The binder covered a patch of strands and adjoining loops on an archaeal desulfoferrodoxin ferrous iron-binding domain-containing protein. This surface offered an exposed stretch of backbone, flanked by a mixture of hydrophobic, polar and charged side chains.

Target sequence: MKQKQIYRCSVCGKVIEILNSGAPETICCGQPMILMEEQTADWKSEKHVPKITVDGNKVTVDVGISMGTPHPMTDEHYIMWIELICKENCYKRQLLNPGDEPKAIFVVADTDGLSAREYCNLHFLWKA

Starting minibinder, 65 residues: DEERRGFPFEADGKVALIEVEGYSDAVEKTYIISPANSGRRNSVTATLKSRAEAEELAREFLASA

The binder's first strand paired with the target's backbone at L35 and E37, while its second strand, a loop and a helix supplied the surrounding contacts. All structures and binding effects described here came from computation, not from experiment. Each variant was made from the best design so far, called the template, and compared with it. Substitutions were carried forward only when the variant ranked better.

## Variant 1: F7W

F7W, in the binder's first strand, greatly increased predicted affinity. Tryptophan lay against target E37 just as phenylalanine had, while binder A36 lost its contact with target F124. The larger ring may have covered the surface more fully, although the contacts alone did not explain so large a gain. This variant became the template.

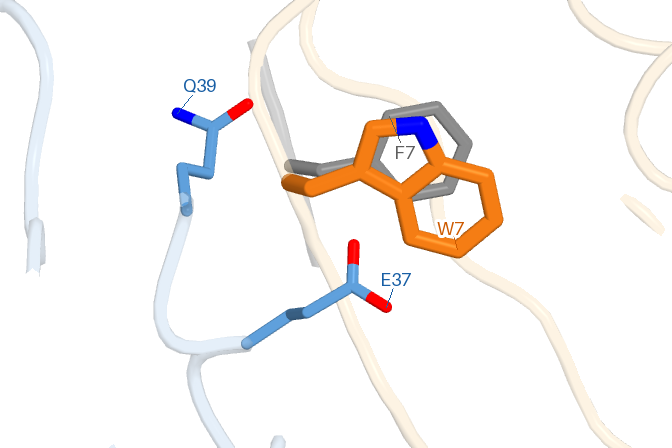
F7W beside target E37 and Q39, with the old side chain in gray, the new one in orange and target residues in blue. Only one of the repeated predictions is pictured each time, with dashes for its possible hydrogen bonds; only those that persist from model to model count as bonds in the text.

## Variant 2: R40T

The loop substitution R40T ranked worse. Arginine had rested against target S10 and hydrogen-bonded to Q31, whereas threonine, probably too short to reach, kept no lasting contact. Binder R4 gained contact with target I34 but lost its salt bridge to E25, and binder E19 lost its hydrogen bond to target S10.

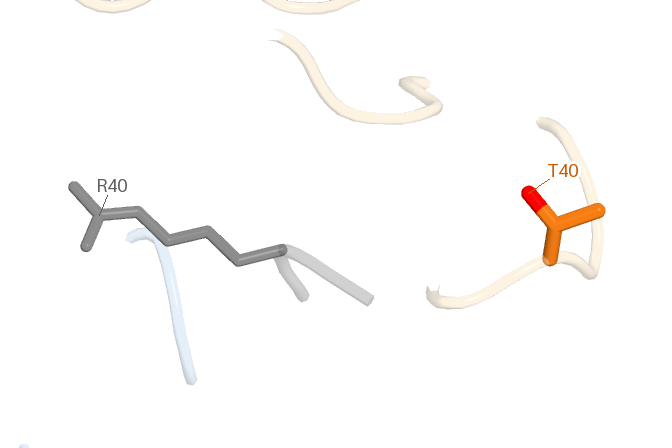
R40T, with the old binder laid onto the new pose and no target residue near enough to draw.

## Variant 3: G6S

Computed binding went down sharply with G6S. This first-strand glycine had formed backbone hydrogen bonds with target L35 and E37, and with serine the binder could no longer be placed reliably. Glycine has no side chain, which suggested that the paired strands left little room for even a small one.

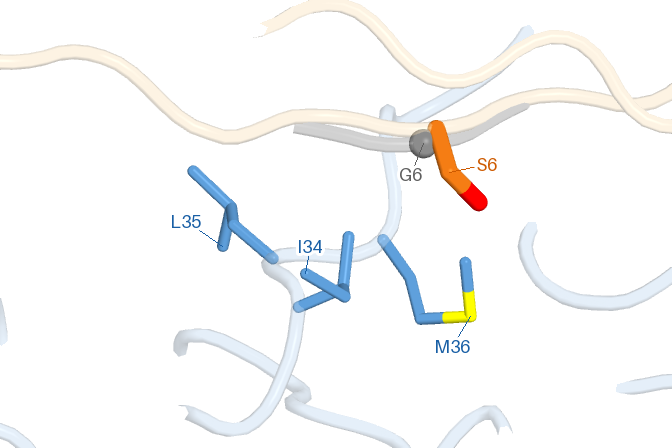
G6S with target I34, L35 and M36.

## Variant 4: E10F

E10F, further along the first strand, was predicted to destabilize the complex. Glutamate had lain against target W43 while hydrogen-bonding to S45. Phenylalanine touched both residues but could not supply that bond, a loss apparently not offset by a new hydrogen bond between binder N37 and target R8.

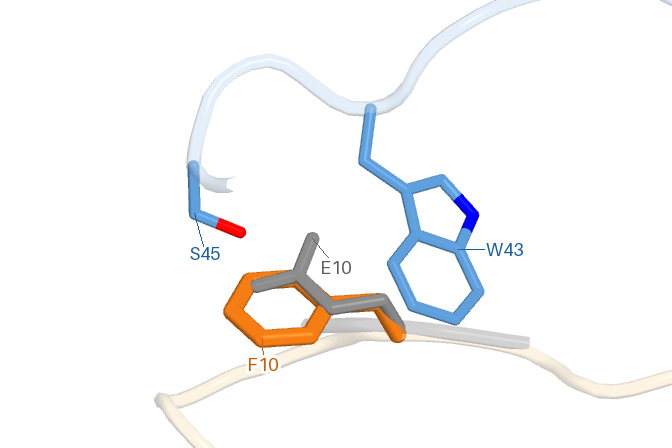
E10F next to target W43 and S45.

## Variant 5: E10D

With E10D, the design ranked far worse. No dependable binding arrangement emerged, although aspartate preserved the charge. Being one methylene shorter, it may have been unable to lie along target W43 and still reach S45 as glutamate had.

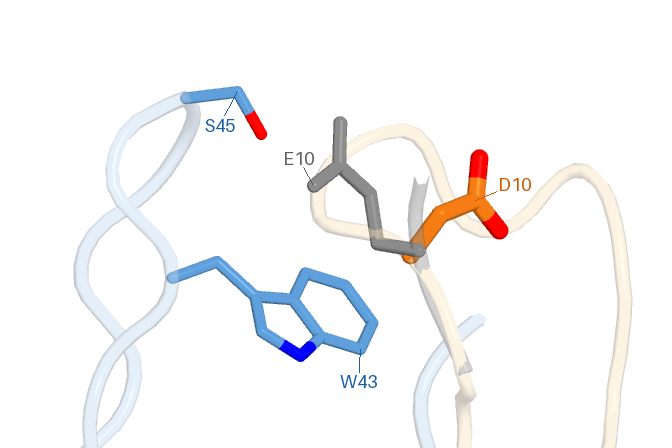
E10D laid onto the earlier design's pose, with target W43 and S45.

## Variant 6: L17V

Predicted affinity decreased with L17V, in the second strand. Leucine had only grazed target R8, S10, M36 and F124, whereas valine settled against F124 alone. The contacts gave no clear explanation, though the longer leucine may have filled the space among these residues better.

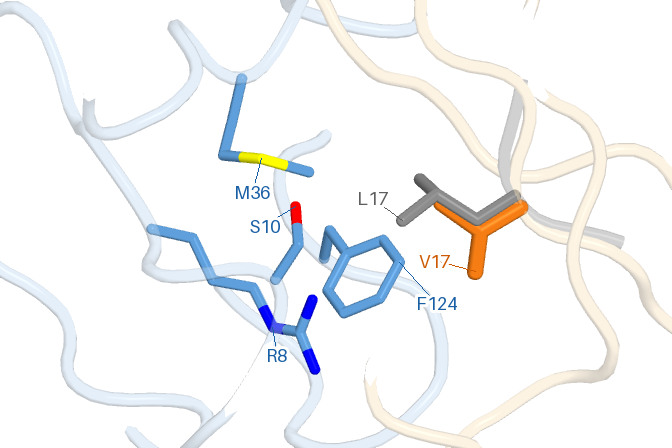
L17V among target R8, S10, M36 and F124.

## Variant 7: W7N

W7N was predicted to destabilize the complex severely. The first strand lost the ring that had covered target E37, and the binder's position became uncertain. A small polar amide probably could not replace the broad surface that either phenylalanine or tryptophan had provided.

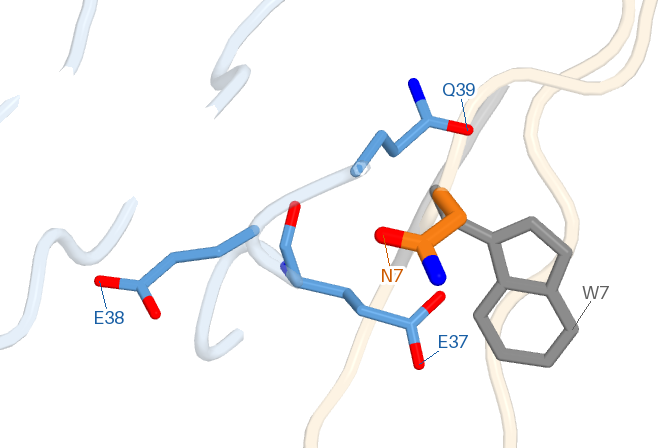
W7N laid onto the earlier design's pose, with target E37, E38 and Q39.

## Variant 8: R40E

Reversing a loop charge with R40E lowered computed binding. The arginine's contacts with target S10 and Q31 disappeared, as did the hydrogen bond from binder E19 to S10. Binder R4 gained contact with target I34, and binder E2 no longer sat near the like-charged target E25, but these changes evidently did not compensate.

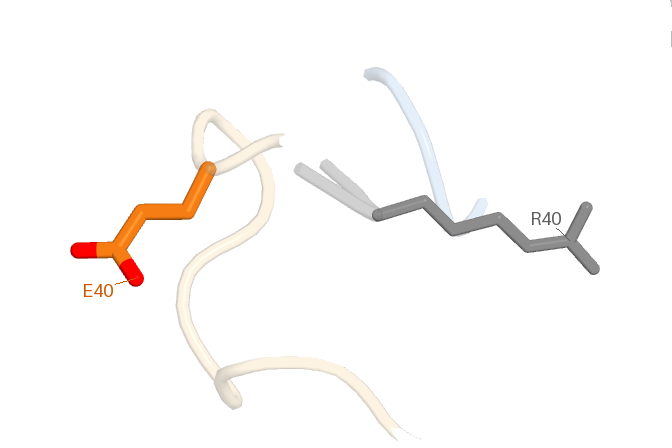
R40E, with the old binder superimposed on the new pose and no target residue within drawing range.

## Variant 9: L17P

The L17P variant ranked far below the template. Leucine's light contacts with target R8, S10, M36 and F124 gave way to a complex that could not be modelled with confidence. Proline lacks a backbone amide hydrogen and restricts the chain's geometry, so it plausibly disrupted the binder's second strand.

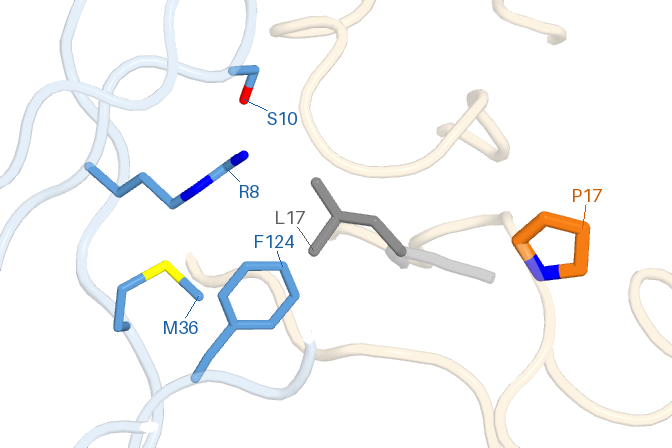
L17P laid onto the earlier design's pose, with target R8, S10, M36 and F124.

## Variant 10: N37Y

N37Y, in the binder's loop, decreased predicted affinity. Asparagine had both touched target L122 and hydrogen-bonded to its backbone. Tyrosine still touched L122 but bonded to target H123 instead, suggesting that the short link to the backbone was the more useful anchor.

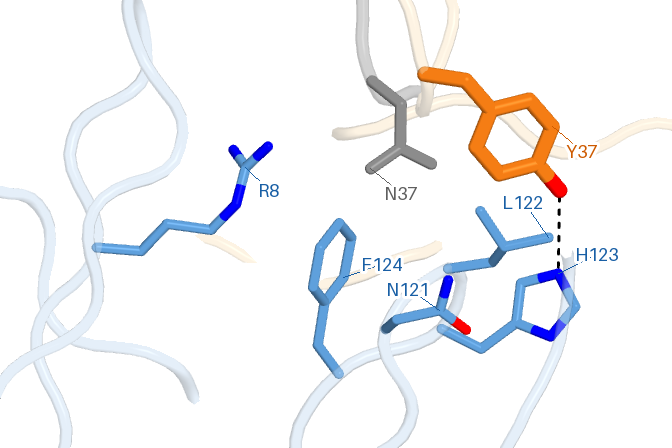
N37Y with target R8, N121, L122, H123 and F124.

## Variant 11: E2Y

Computed binding went up with E2Y, at the beginning of the first strand. Glutamate had placed a negative charge close to target E25. Tyrosine made no persistent contact with the target, so the benefit most likely came from relieving repulsion. E2Y joined F7W in the template.

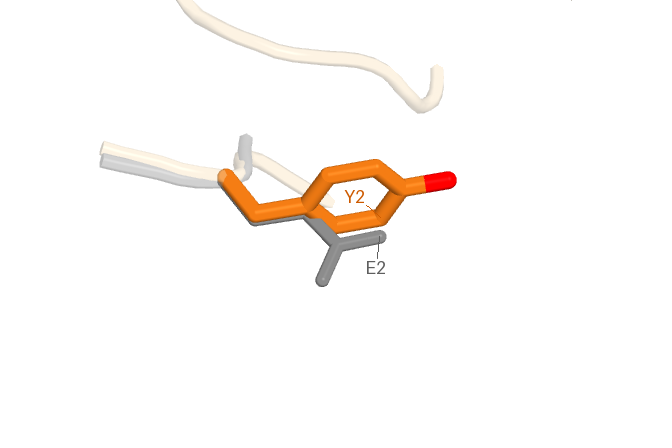
E2Y, with no target residue close enough to be drawn.

## Variant 12: R5L

R5L left predicted affinity essentially unchanged. This first-strand arginine had leaned on target L35 and formed a salt bridge with E37, whereas leucine nestled against both. The added nonpolar contact appeared to balance the lost charge pair, and the template retained R5.

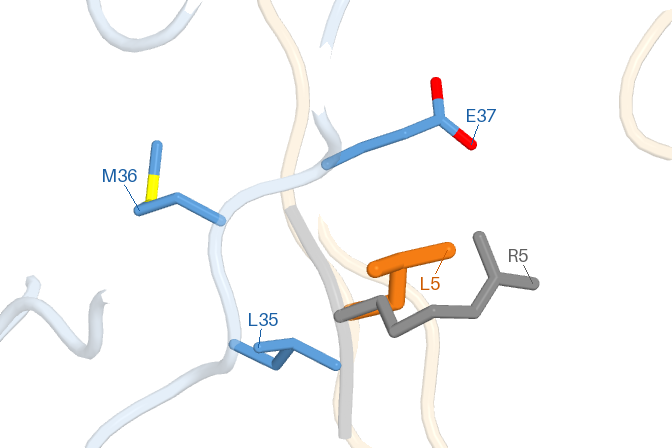
R5L alongside target L35, M36 and E37.

## Variant 13: R5K and R51M

Together, R5K in the first strand and R51M in the helix ranked far worse. Lysine preserved the contact with target L35 and the salt bridge to E37, also lying against the latter, and binder L17 gained contact with target F124. Methionine, however, lost the salt bridge that R51 had made with target E37. That loss was the likelier cause, although neither substitution was tested alone.

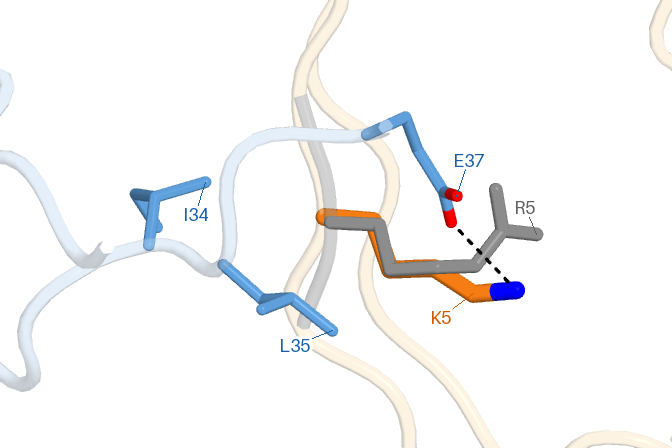
R5K with target I34, L35 and E37.

## Variant 14: R40N

The loop substitution R40N was predicted to destabilize the complex. Asparagine held neither target S10 nor Q31, although binder L17 gained contact with target F124. Threonine, glutamate and asparagine had thus all fallen short, consistent with a need for arginine's long reach and hydrogen-bonding tip.

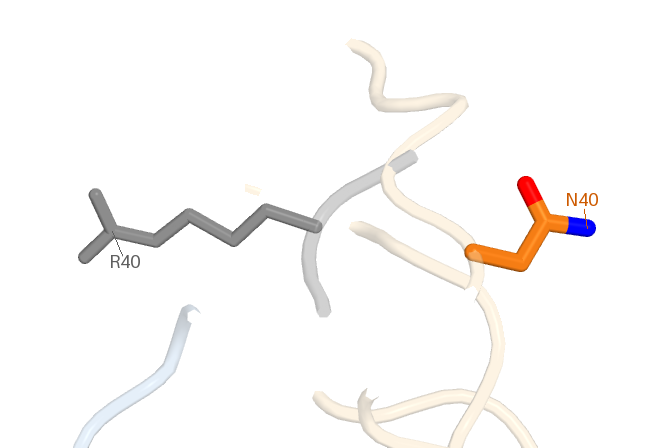
R40N, with the old binder laid onto the new pose and no target residue near enough to show.

## Variant 15: E19V and R51G

Combining E19V in the second strand with R51G in the helix reduced computed binding. Valine stayed against target I34 but lost the hydrogen bond to S10, and glycine removed the helix's salt bridge to target E37. Binder R40 also lost contact with target S10, while binder R5 and L17 settled against target E37 and F124, respectively. Either missing polar interaction could have contributed.

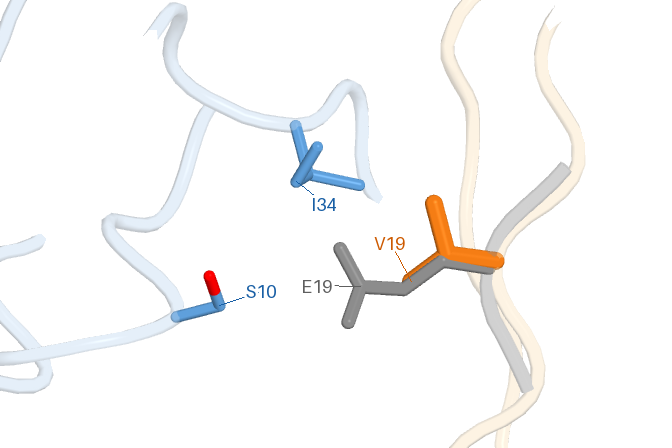
E19V beside target S10 and I34.

## Variant 16: W7N

Repeated on the template that now carried Y2, W7N caused a steep decrease in predicted affinity. Without the indole against target E37, the binder again had no trustworthy placement. Removing the repulsion at binder position 2 had apparently not made the ring dispensable.

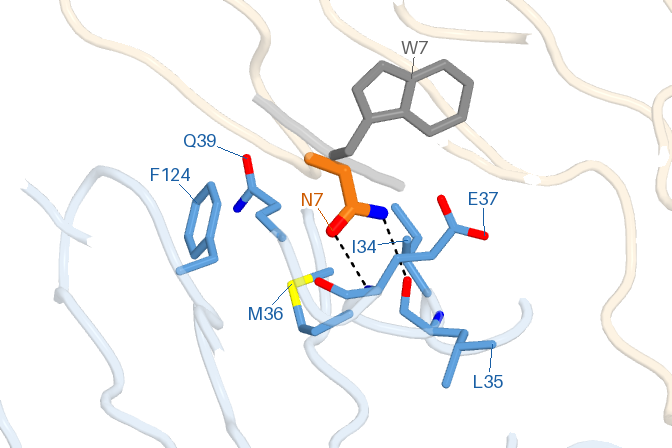
W7N with target I34, L35, M36, E37, Q39 and F124.

## Variant 17: G39S

G39S ranked worse than the template. This loop glycine had brushed target S10 and V11, whereas serine made no consistent contact. Binder L17 gained contact with target F124, but binder N37 lost its hydrogen bond to the backbone of target L122, suggesting that serine altered a loop shape that glycine had allowed.

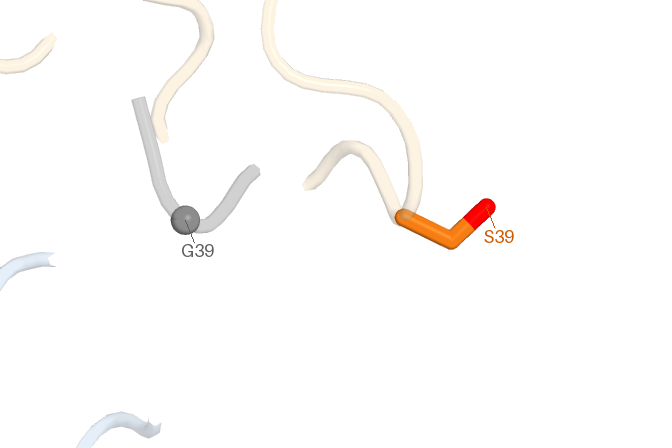
G39S, with the old binder superimposed on the new pose and no target residue close enough to draw.

## Variant 18: R5L and P8A

The first-strand pair R5L and P8A was predicted to stabilize the complex. Leucine again traded the salt bridge to target E37 for close contact. Proline had rested against target Q39, W43 and F124; alanine kept W43 and F124, added H123 and hydrogen-bonded to Q39 through its backbone, plausibly using the amide hydrogen that proline lacks. Binder R4, W7 and L17 also gained contacts with target I34, Q39 and F124, respectively.

Because R5L alone had been neutral on this template, the gain pointed to P8A, at least in the presence of L5. Both substitutions were carried forward.

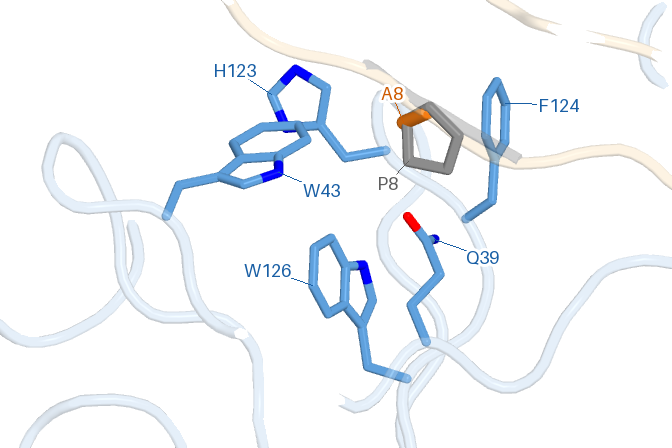
P8A among target Q39, W43, H123, F124 and W126.

## Variant 19: E19G and R51K

Computed binding fell steeply when E19G was combined with R51K. In the helix, lysine maintained the salt bridge to target E37, but in the second strand glycine lost both the hydrogen bond to target S10 and the contact with I34. Binder R4 no longer lay against target E25, and binder R40 lost its bond to target Q31. These changes made E19G the more probable cause, perhaps also by loosening the strand, but its effect was not isolated.

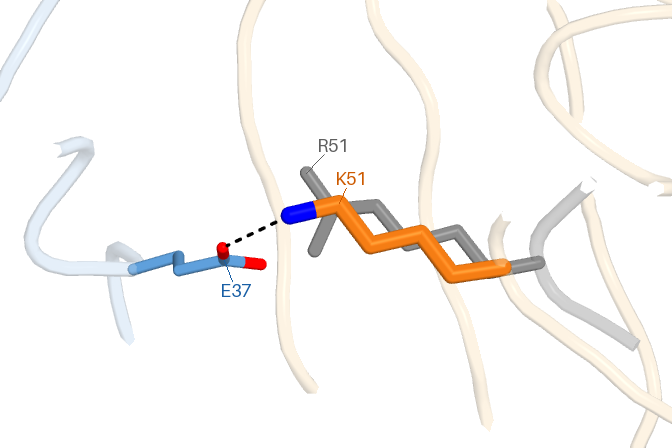
R51K facing target E37.

## The resulting design

Variant 18 was the best design overall. It carried E2Y, R5L, F7W and P8A, ranked far better than the start, and had a confidently predicted interface.

Final sequence: DYERLGWAFEADGKVALIEVEGYSDAVEKTYIISPANSGRRNSVTATLKSRAEAEELAREFLASA

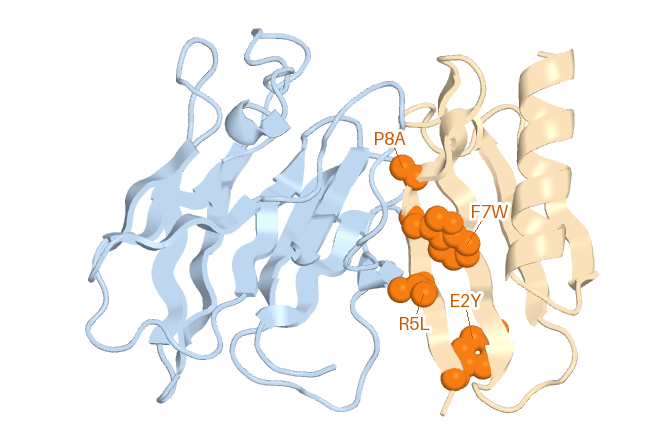
The whole final complex, with the target in pale blue, the binder in pale orange and the side chains that differ from the start as orange spheres.

The predictions favored a binder whose first strand paired, through the backbone of R4 and G6, with target L35 and E37. Along that strand they preferred glycine at position 6, tryptophan at 7 over target E37 and Q39, alanine at 8 beside target W43, H123 and F124, and glutamate at 10, long enough to span target W43 and S45. Position 2 fared better with an uncharged residue than with an acid near target E25, while position 5 accepted arginine or leucine.

Beyond the strand, the models favored leucine at binder position 17 near target F124, and a loop with N37 bonded to the backbone of target L122, glycine at 39, and R40 reaching target S10 and Q31. They also supported keeping binder E19 against target S10 and I34 and binder R51 paired with target E37, though only on the evidence of combined substitutions. The single changes most clearly disfavored were serine at position 6, a small polar residue at 7, a shortened acid at 10 and proline at 17.